Client: My target is a phosphopantetheine attachment site from Fontibacillus: MNNTVYATIEATEIELLKIWRQLLNREVIDTTSNFFTLGCHSLLLVQAIEMIENKFNIRLSFETLLENLTIKDLVTVLHRESNGKVLIHETSNDNKKILNLLSDLDSLED

The starting design is a 67-residue minibinder: SGRREAILERIFERQREFFDALRRVIRRLRRGDDAEAREERRALEAFFEINAREMERLARELAAARS

Backbone model:
């Protein structure tokens, strides 16, 4: 028997809020607002999936995201797919992968 | 340069996978033909059109740079 402490629904929502605040550079985000209404484009949503997968050490298909287009819906599906055993990994709060690729693209001149 | 092209190719591959998933979701909503499904489908189709045009523009810019 292990003594792992699993994240609550509330803790999971807080972490998703952090991700979306970072992606949109915006402090106030309504967790019931559709991502399209929030202004998320396809590049941003792909990056969101990668950040979620790293933060929770899970796989999240594009289809699952596209079927659950609010932060509140994503919290529900993350807990459902993990049977309530959501773990939050400590990260350096870096946003490096896709944003770094876009930055690298801008800085690479022939 | 080869590095720029490799970065663009990776971005396009991930976006293509995303649009393939989006197309699948749209097709599933066409089968559920109530009013809520139609409204959600219209939103996803609009999103698809806007973002696909941006990716087509980027692809043309890459092709022009290679010539």
């Amino acid at each position: 028997m292990n003594n792992t402490v699993y994240a609550t629904i509330e803790a999971t929502e807080i972490e998703l809020l952090k991700i979306w605040r970072q992606l949109l550079n915006r402090e106030v985000i309504d967790t019931t607002s559709n991502f399209f209404t929030l202004g998320c484009h396809s590049l941003l949503l792909v990056q969101a999936i990668e950040m979620i997968e790293n933060k929770f050490n899970i796989r999240l298909s594009f289809e699952t995201l596209l079927e659950n287009l609010t932060i509140k819906d994503l919290v529900t599906v993350l807990h459902r797919e993990s049977n309530g055993k959501v773990l939050i990994h400590e990260t350096s709060n870096d946003n490096k992968k896709i944003l770094n690729l876009l930055s690298d693209l801008d800085s690479l001149e022939d | 340069s080869g590095r720029r092209e490799a970065i663009l190719e990776r971005i396009f591959e991930r976006q293509r996978e995303f649009f393939d998933a989006l197309r699948r979701v749209i097709r599933r909503l066409r089968r559920g033909d109530d009013a809520e499904a139609r409204e959600e489908r219209r939103a996803l189709e609009a999103f698809f059109e806007i973002n696909a045009r941006e990716m087509e523009r980027l692809a043309r810019e890459l092709a022009a740079a290679r010539s």

Where does it sit?

Consultant: Binder helix 1 lays F18 against target L45, V46, F62 and L66, while its R14, R24 and R28 pair with target E50, E63 and E67. Helix 2 covers target F36, and both helices hydrogen-bond to target S42. All structures and binding effects here are computed, so experiments might disagree.

Client: What do the binder replacements R14A and N51D do?

Consultant: Predicted affinity is far lower. R14A removes the salt bridge to target E50, and N51D puts a charge where helix 2 hydrogen-bonds to target S42. Either could matter, but no reliable pose emerges to inspect.

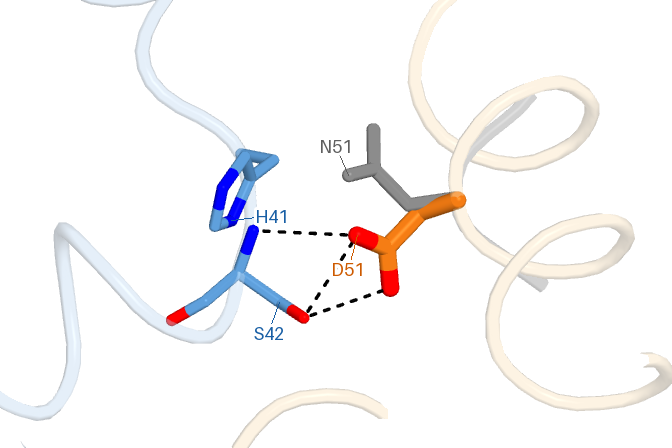
N51D beside target H41 and S42, with the old side chain gray, the new orange and target residues blue. In every panel, a dashed line is a polar contact in that particular model; the text follows the consensus of the predictions, so the two can differ.

Client: And A21L with F47I?

Consultant: The predicted effect is strongly negative, and the binder's placement is uncertain. Leucine may crowd target F62 and E63, where helix 1's small A21 fits. On helix 2, isoleucine may not match the ring's coverage of target F36, H41, S42 and L45.

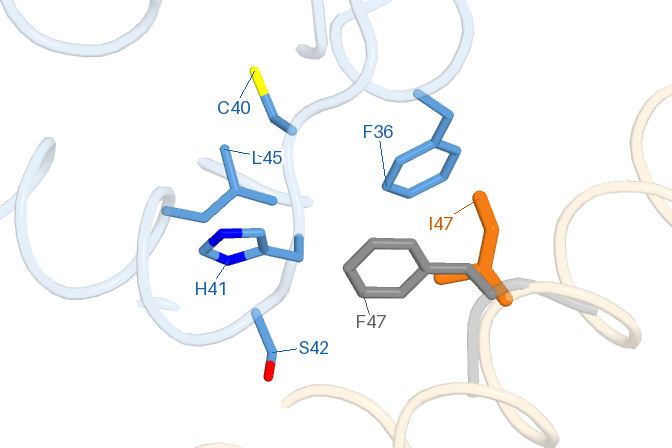
F47I laid onto the earlier pose, with target F36, C40, H41, S42 and L45.

Client: What about I7E and F47N?

Consultant: Predicted affinity is much lower. Binder E7 only grazes target L101, against which isoleucine rested, and N47 keeps only target F36. Binder E54 gains a hydrogen bond to target S42, but binder Q15 loses its bond to that residue's backbone. Both polar replacements probably sacrifice hydrophobic packing.

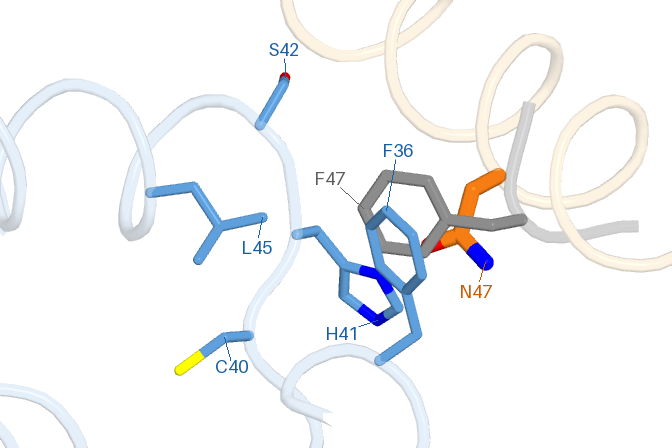
F47N among target F36, C40, H41, S42 and L45.

Client: How does the variant with R14V and A43Y fare?

Consultant: Its predicted affinity is lower. Binder V14 trades target E50 and F62 for V46 and I98, while Y43 on helix 2 meets target F36, which alanine hardly reached. The new packing apparently cannot offset the missing salt bridge and lost contacts at binder Q15, F47 and N51.

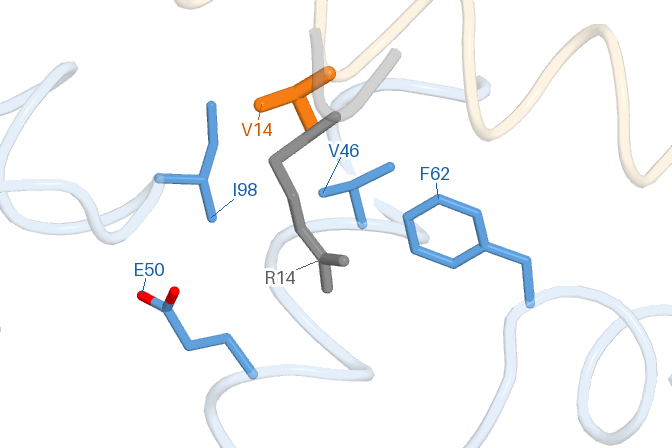
R14V with target V46, E50, F62 and I98.

Client: And I11Y with R28H, both on helix 1?

Consultant: The predicted effect is strongly negative, with no dependable pose. Tyrosine adds bulk where isoleucine just brushed target L43 and L102. Histidine, shorter and mostly neutral, probably cannot keep arginine's salt bridge to target E67.

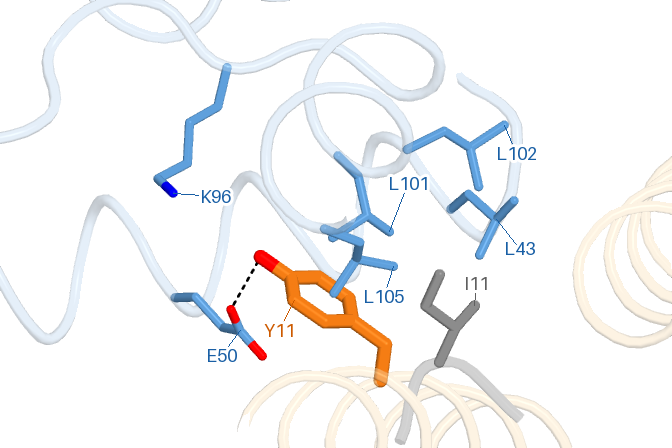
I11Y with target L43, E50, K96, L101, L102 and L105.

Client: What happens with L44Y and A46T on helix 2?

Consultant: Predicted affinity is higher, and this variant replaces the start as the current lead. Binder Y44 keeps leucine's contact with target F36, adds target L69 and hydrogen-bonds to the backbone of target L66. Binder R4 also reaches target L108. Position 46 makes no lasting contact either way, so tyrosine is the likelier contributor, though the pair is not separated.

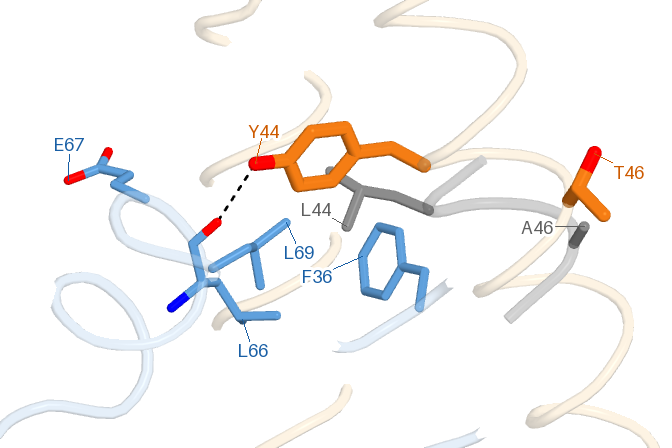
L44Y and A46T with target F36, L66, E67 and L69.

Client: Suppose that lead takes E17I and V25G?

Consultant: Predicted affinity is far lower, and the pose is unresolved. In the lead, binder E17 rests on target F62, and binder V25 on target E63, L66 and E67. Glycine removes the latter side chain and may also loosen helix 1.

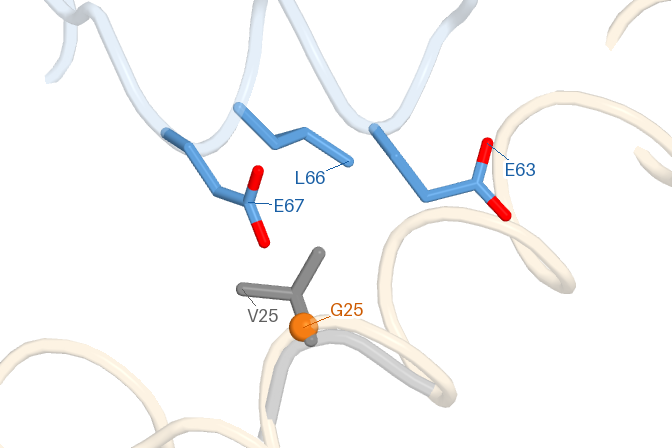
V25G laid onto the earlier pose, beside target E63, L66 and E67.

Client: What about F18Y and L22S?

Consultant: They have a large negative predicted effect. Without a trustworthy pose, I can only infer that tyrosine's hydroxyl suits the largely hydrophobic patch under binder F18 poorly, or that serine forfeits leucine's packing against target L66.

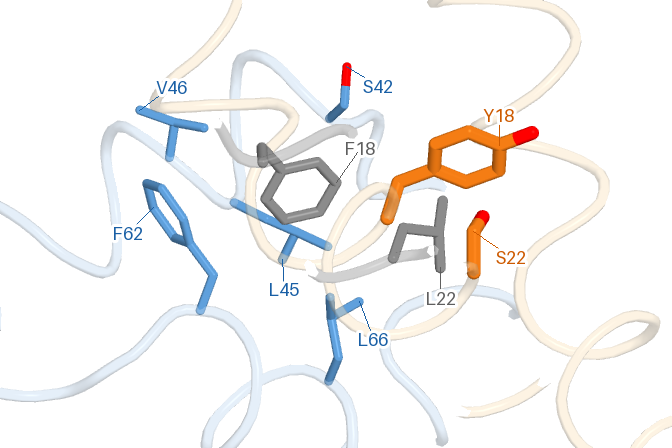
F18Y and L22S laid onto the earlier pose, with target S42, L45, V46, F62 and L66.

Client: And Q15R with E61L?

Consultant: Predicted affinity is much lower. On helix 1, arginine still touches target L43 and hydrogen-bonds to target S42, but lacks glutamine's packing and backbone bond there, which may be costly. Binder position 61 newly meets target E109, while binder R4 leaves target L108.

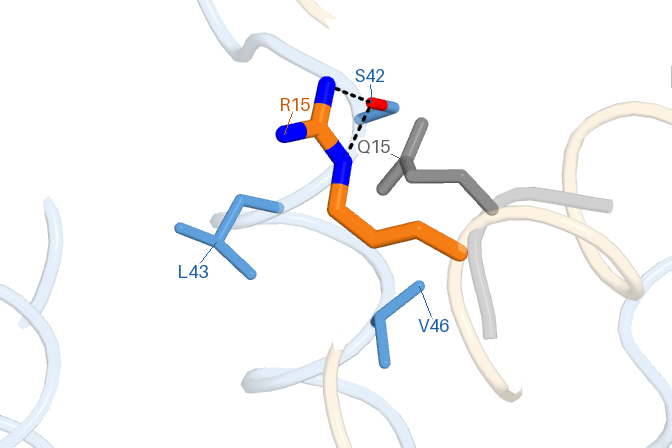
Q15R beside target S42, L43 and V46.

Client: How do Y44F and F47L compare with the lead?

Consultant: The predicted effect is strongly negative. Binder F44 retains the ring's packing but has no hydroxyl for the backbone of target L66. Binder L47 keeps target F36 and S42 but loses H41 and L45. Hydrophobic character alone seems insufficient for this pair.

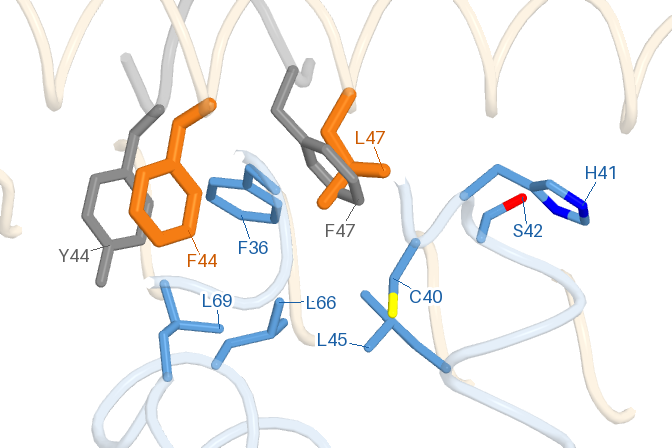
F47L and Y44F with target F36, H41, S42, L45, L66 and L69.

Client: What of I7L and Q15H?

Consultant: Predicted affinity is essentially unchanged, so the current lead stays. Leucine keeps target L101 but not D104 or L105. Histidine preserves glutamine's packing and a hydrogen bond to target S42, though not the backbone bond, so that bond seems dispensable here.

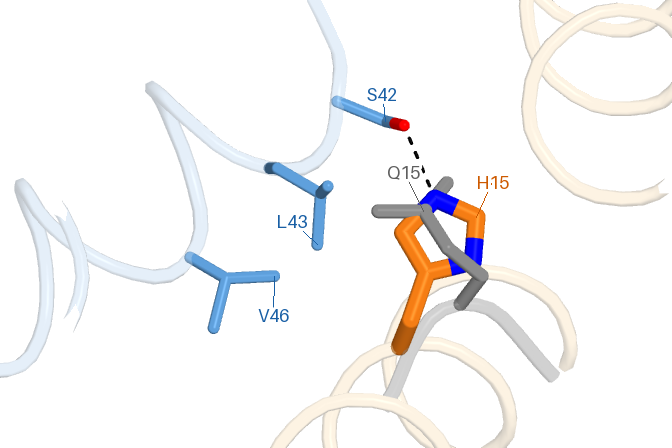
Q15H beside target S42, L43 and V46.

Client: And R10Y with N51Y?

Consultant: The predicted effect is negative. Binder R10 only skimmed target E50, whereas Y10 lies against target K97, I98 and L101. However, binder Y51 loses target H41 and asparagine's hydrogen bonds to target S42, which may outweigh that gain.

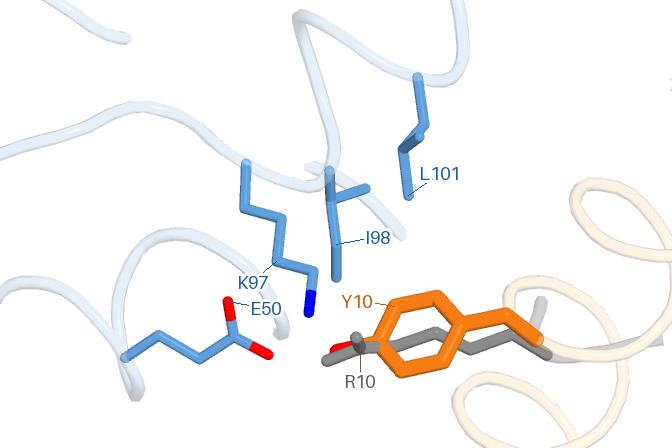
R10Y with target E50, K97, I98 and L101.

Client: What do I7R and R42F do?

Consultant: Their predicted effect is positive, and both join the current lead. Binder R7 keeps target L101 but drops D104 and L105, while binder position 42, on helix 2, has no stable contact before or after. A new salt bridge from binder R57 to target E109 may help, but the replacements' own contacts don't explain the gain.

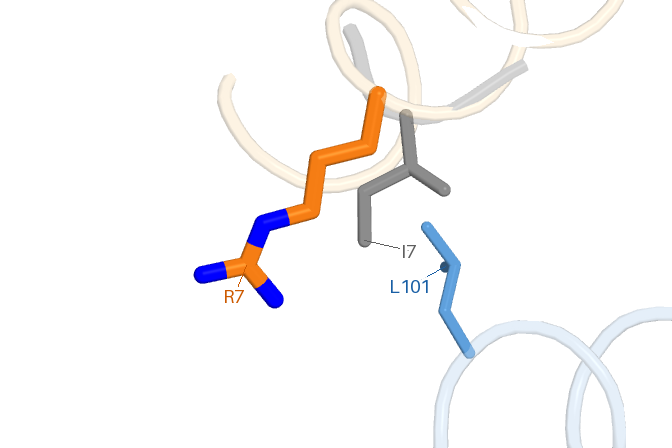
I7R beside target L101, with the old binder laid onto the new pose.

Client: From there, what about F18L and I50Q?

Consultant: Predicted affinity is lower. Leucine retains target L45, V46 and F62 but misses S42 and L66, suggesting it underfills the patch. Binder position 50, on helix 2, has no persistent contact in either form.

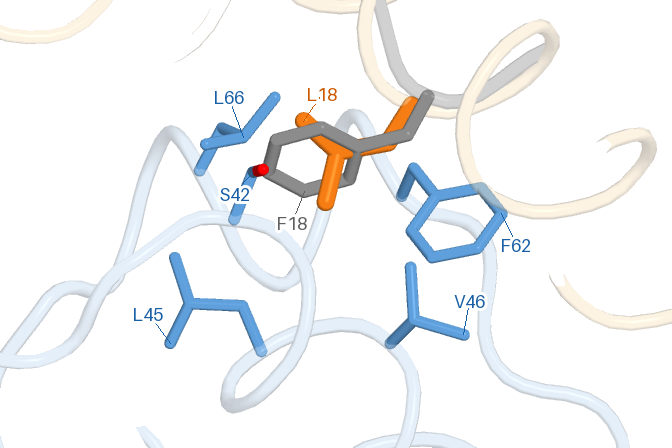
F18L among target S42, L45, V46, F62 and L66.

Client: And Q15H paired with I50Q?

Consultant: This variant has a negative predicted effect. Histidine again loses the backbone bond to target S42, and binder F19 loses touch with that serine. Since Q15H was tolerated alongside I7L, I50Q or the changed lead may be responsible, although binder Q50 forms no regular contact.

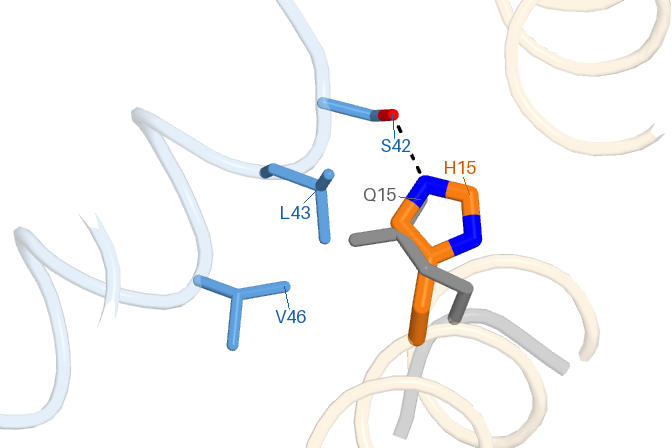
Q15H with target S42, L43 and V46.

Client: What about F18L with D34S?

Consultant: Predicted affinity is lower. Of phenylalanine's partners, leucine keeps only target V46 and F62, while binder position 34 sits in a loop without lasting target contact. Both F18L variants fall behind, which suggests the ring matters.

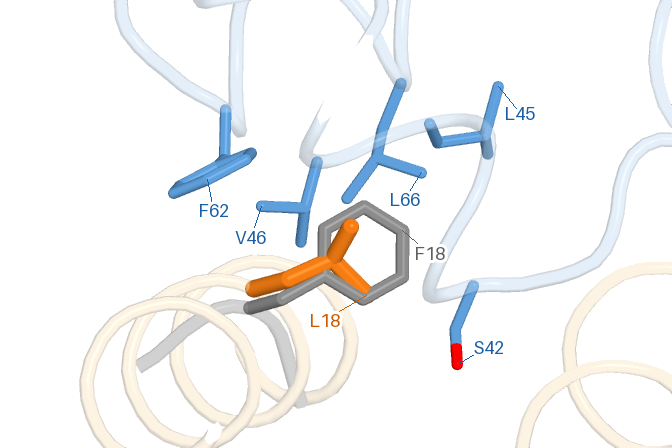
F18L beside target S42, L45, V46, F62 and L66.

Client: Which design is best overall?

Consultant: The one carrying I7R, R42F, L44Y and A46T, with a confidently modelled interface and far higher predicted affinity than the start: SGRREARLERIFERQREFFDALRRVIRRLRRGDDAEAREERFAYETFFEINAREMERLARELAAARS

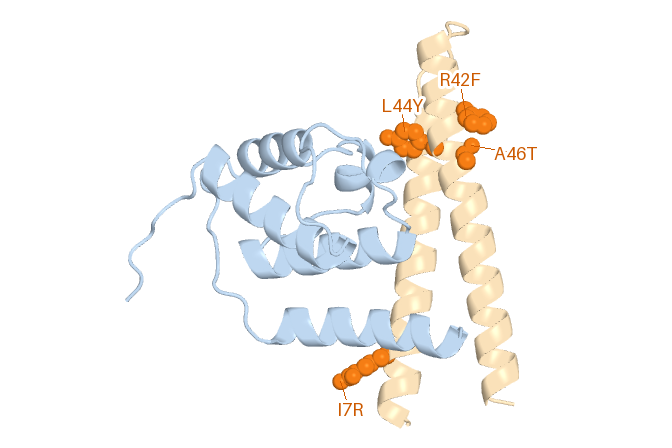
The final complex, with the target pale blue, the binder pale orange and side chains differing from the start as orange spheres.

Client: So what does this target want from a binder?

Consultant: The predictions favor phenylalanine at binder 18 and 47, covering the hydrophobic surface around target F62, L45 and F36, and tyrosine at 44, reaching the backbone of target L66. They favor compact hydrogen-bonding groups around target S42, namely binder Q15 and N51, with histidine sometimes tolerated at 15. Binder arginines 14, 24, 28 and 57 complement the target's glutamates, while A21, L22 and V25 complete the packing.

Because replacements come in pairs, these preferences are inferences. They argue against shrinking the central rings, crowding target S42 with arginine or tyrosine, and trading salt bridges for peripheral packing.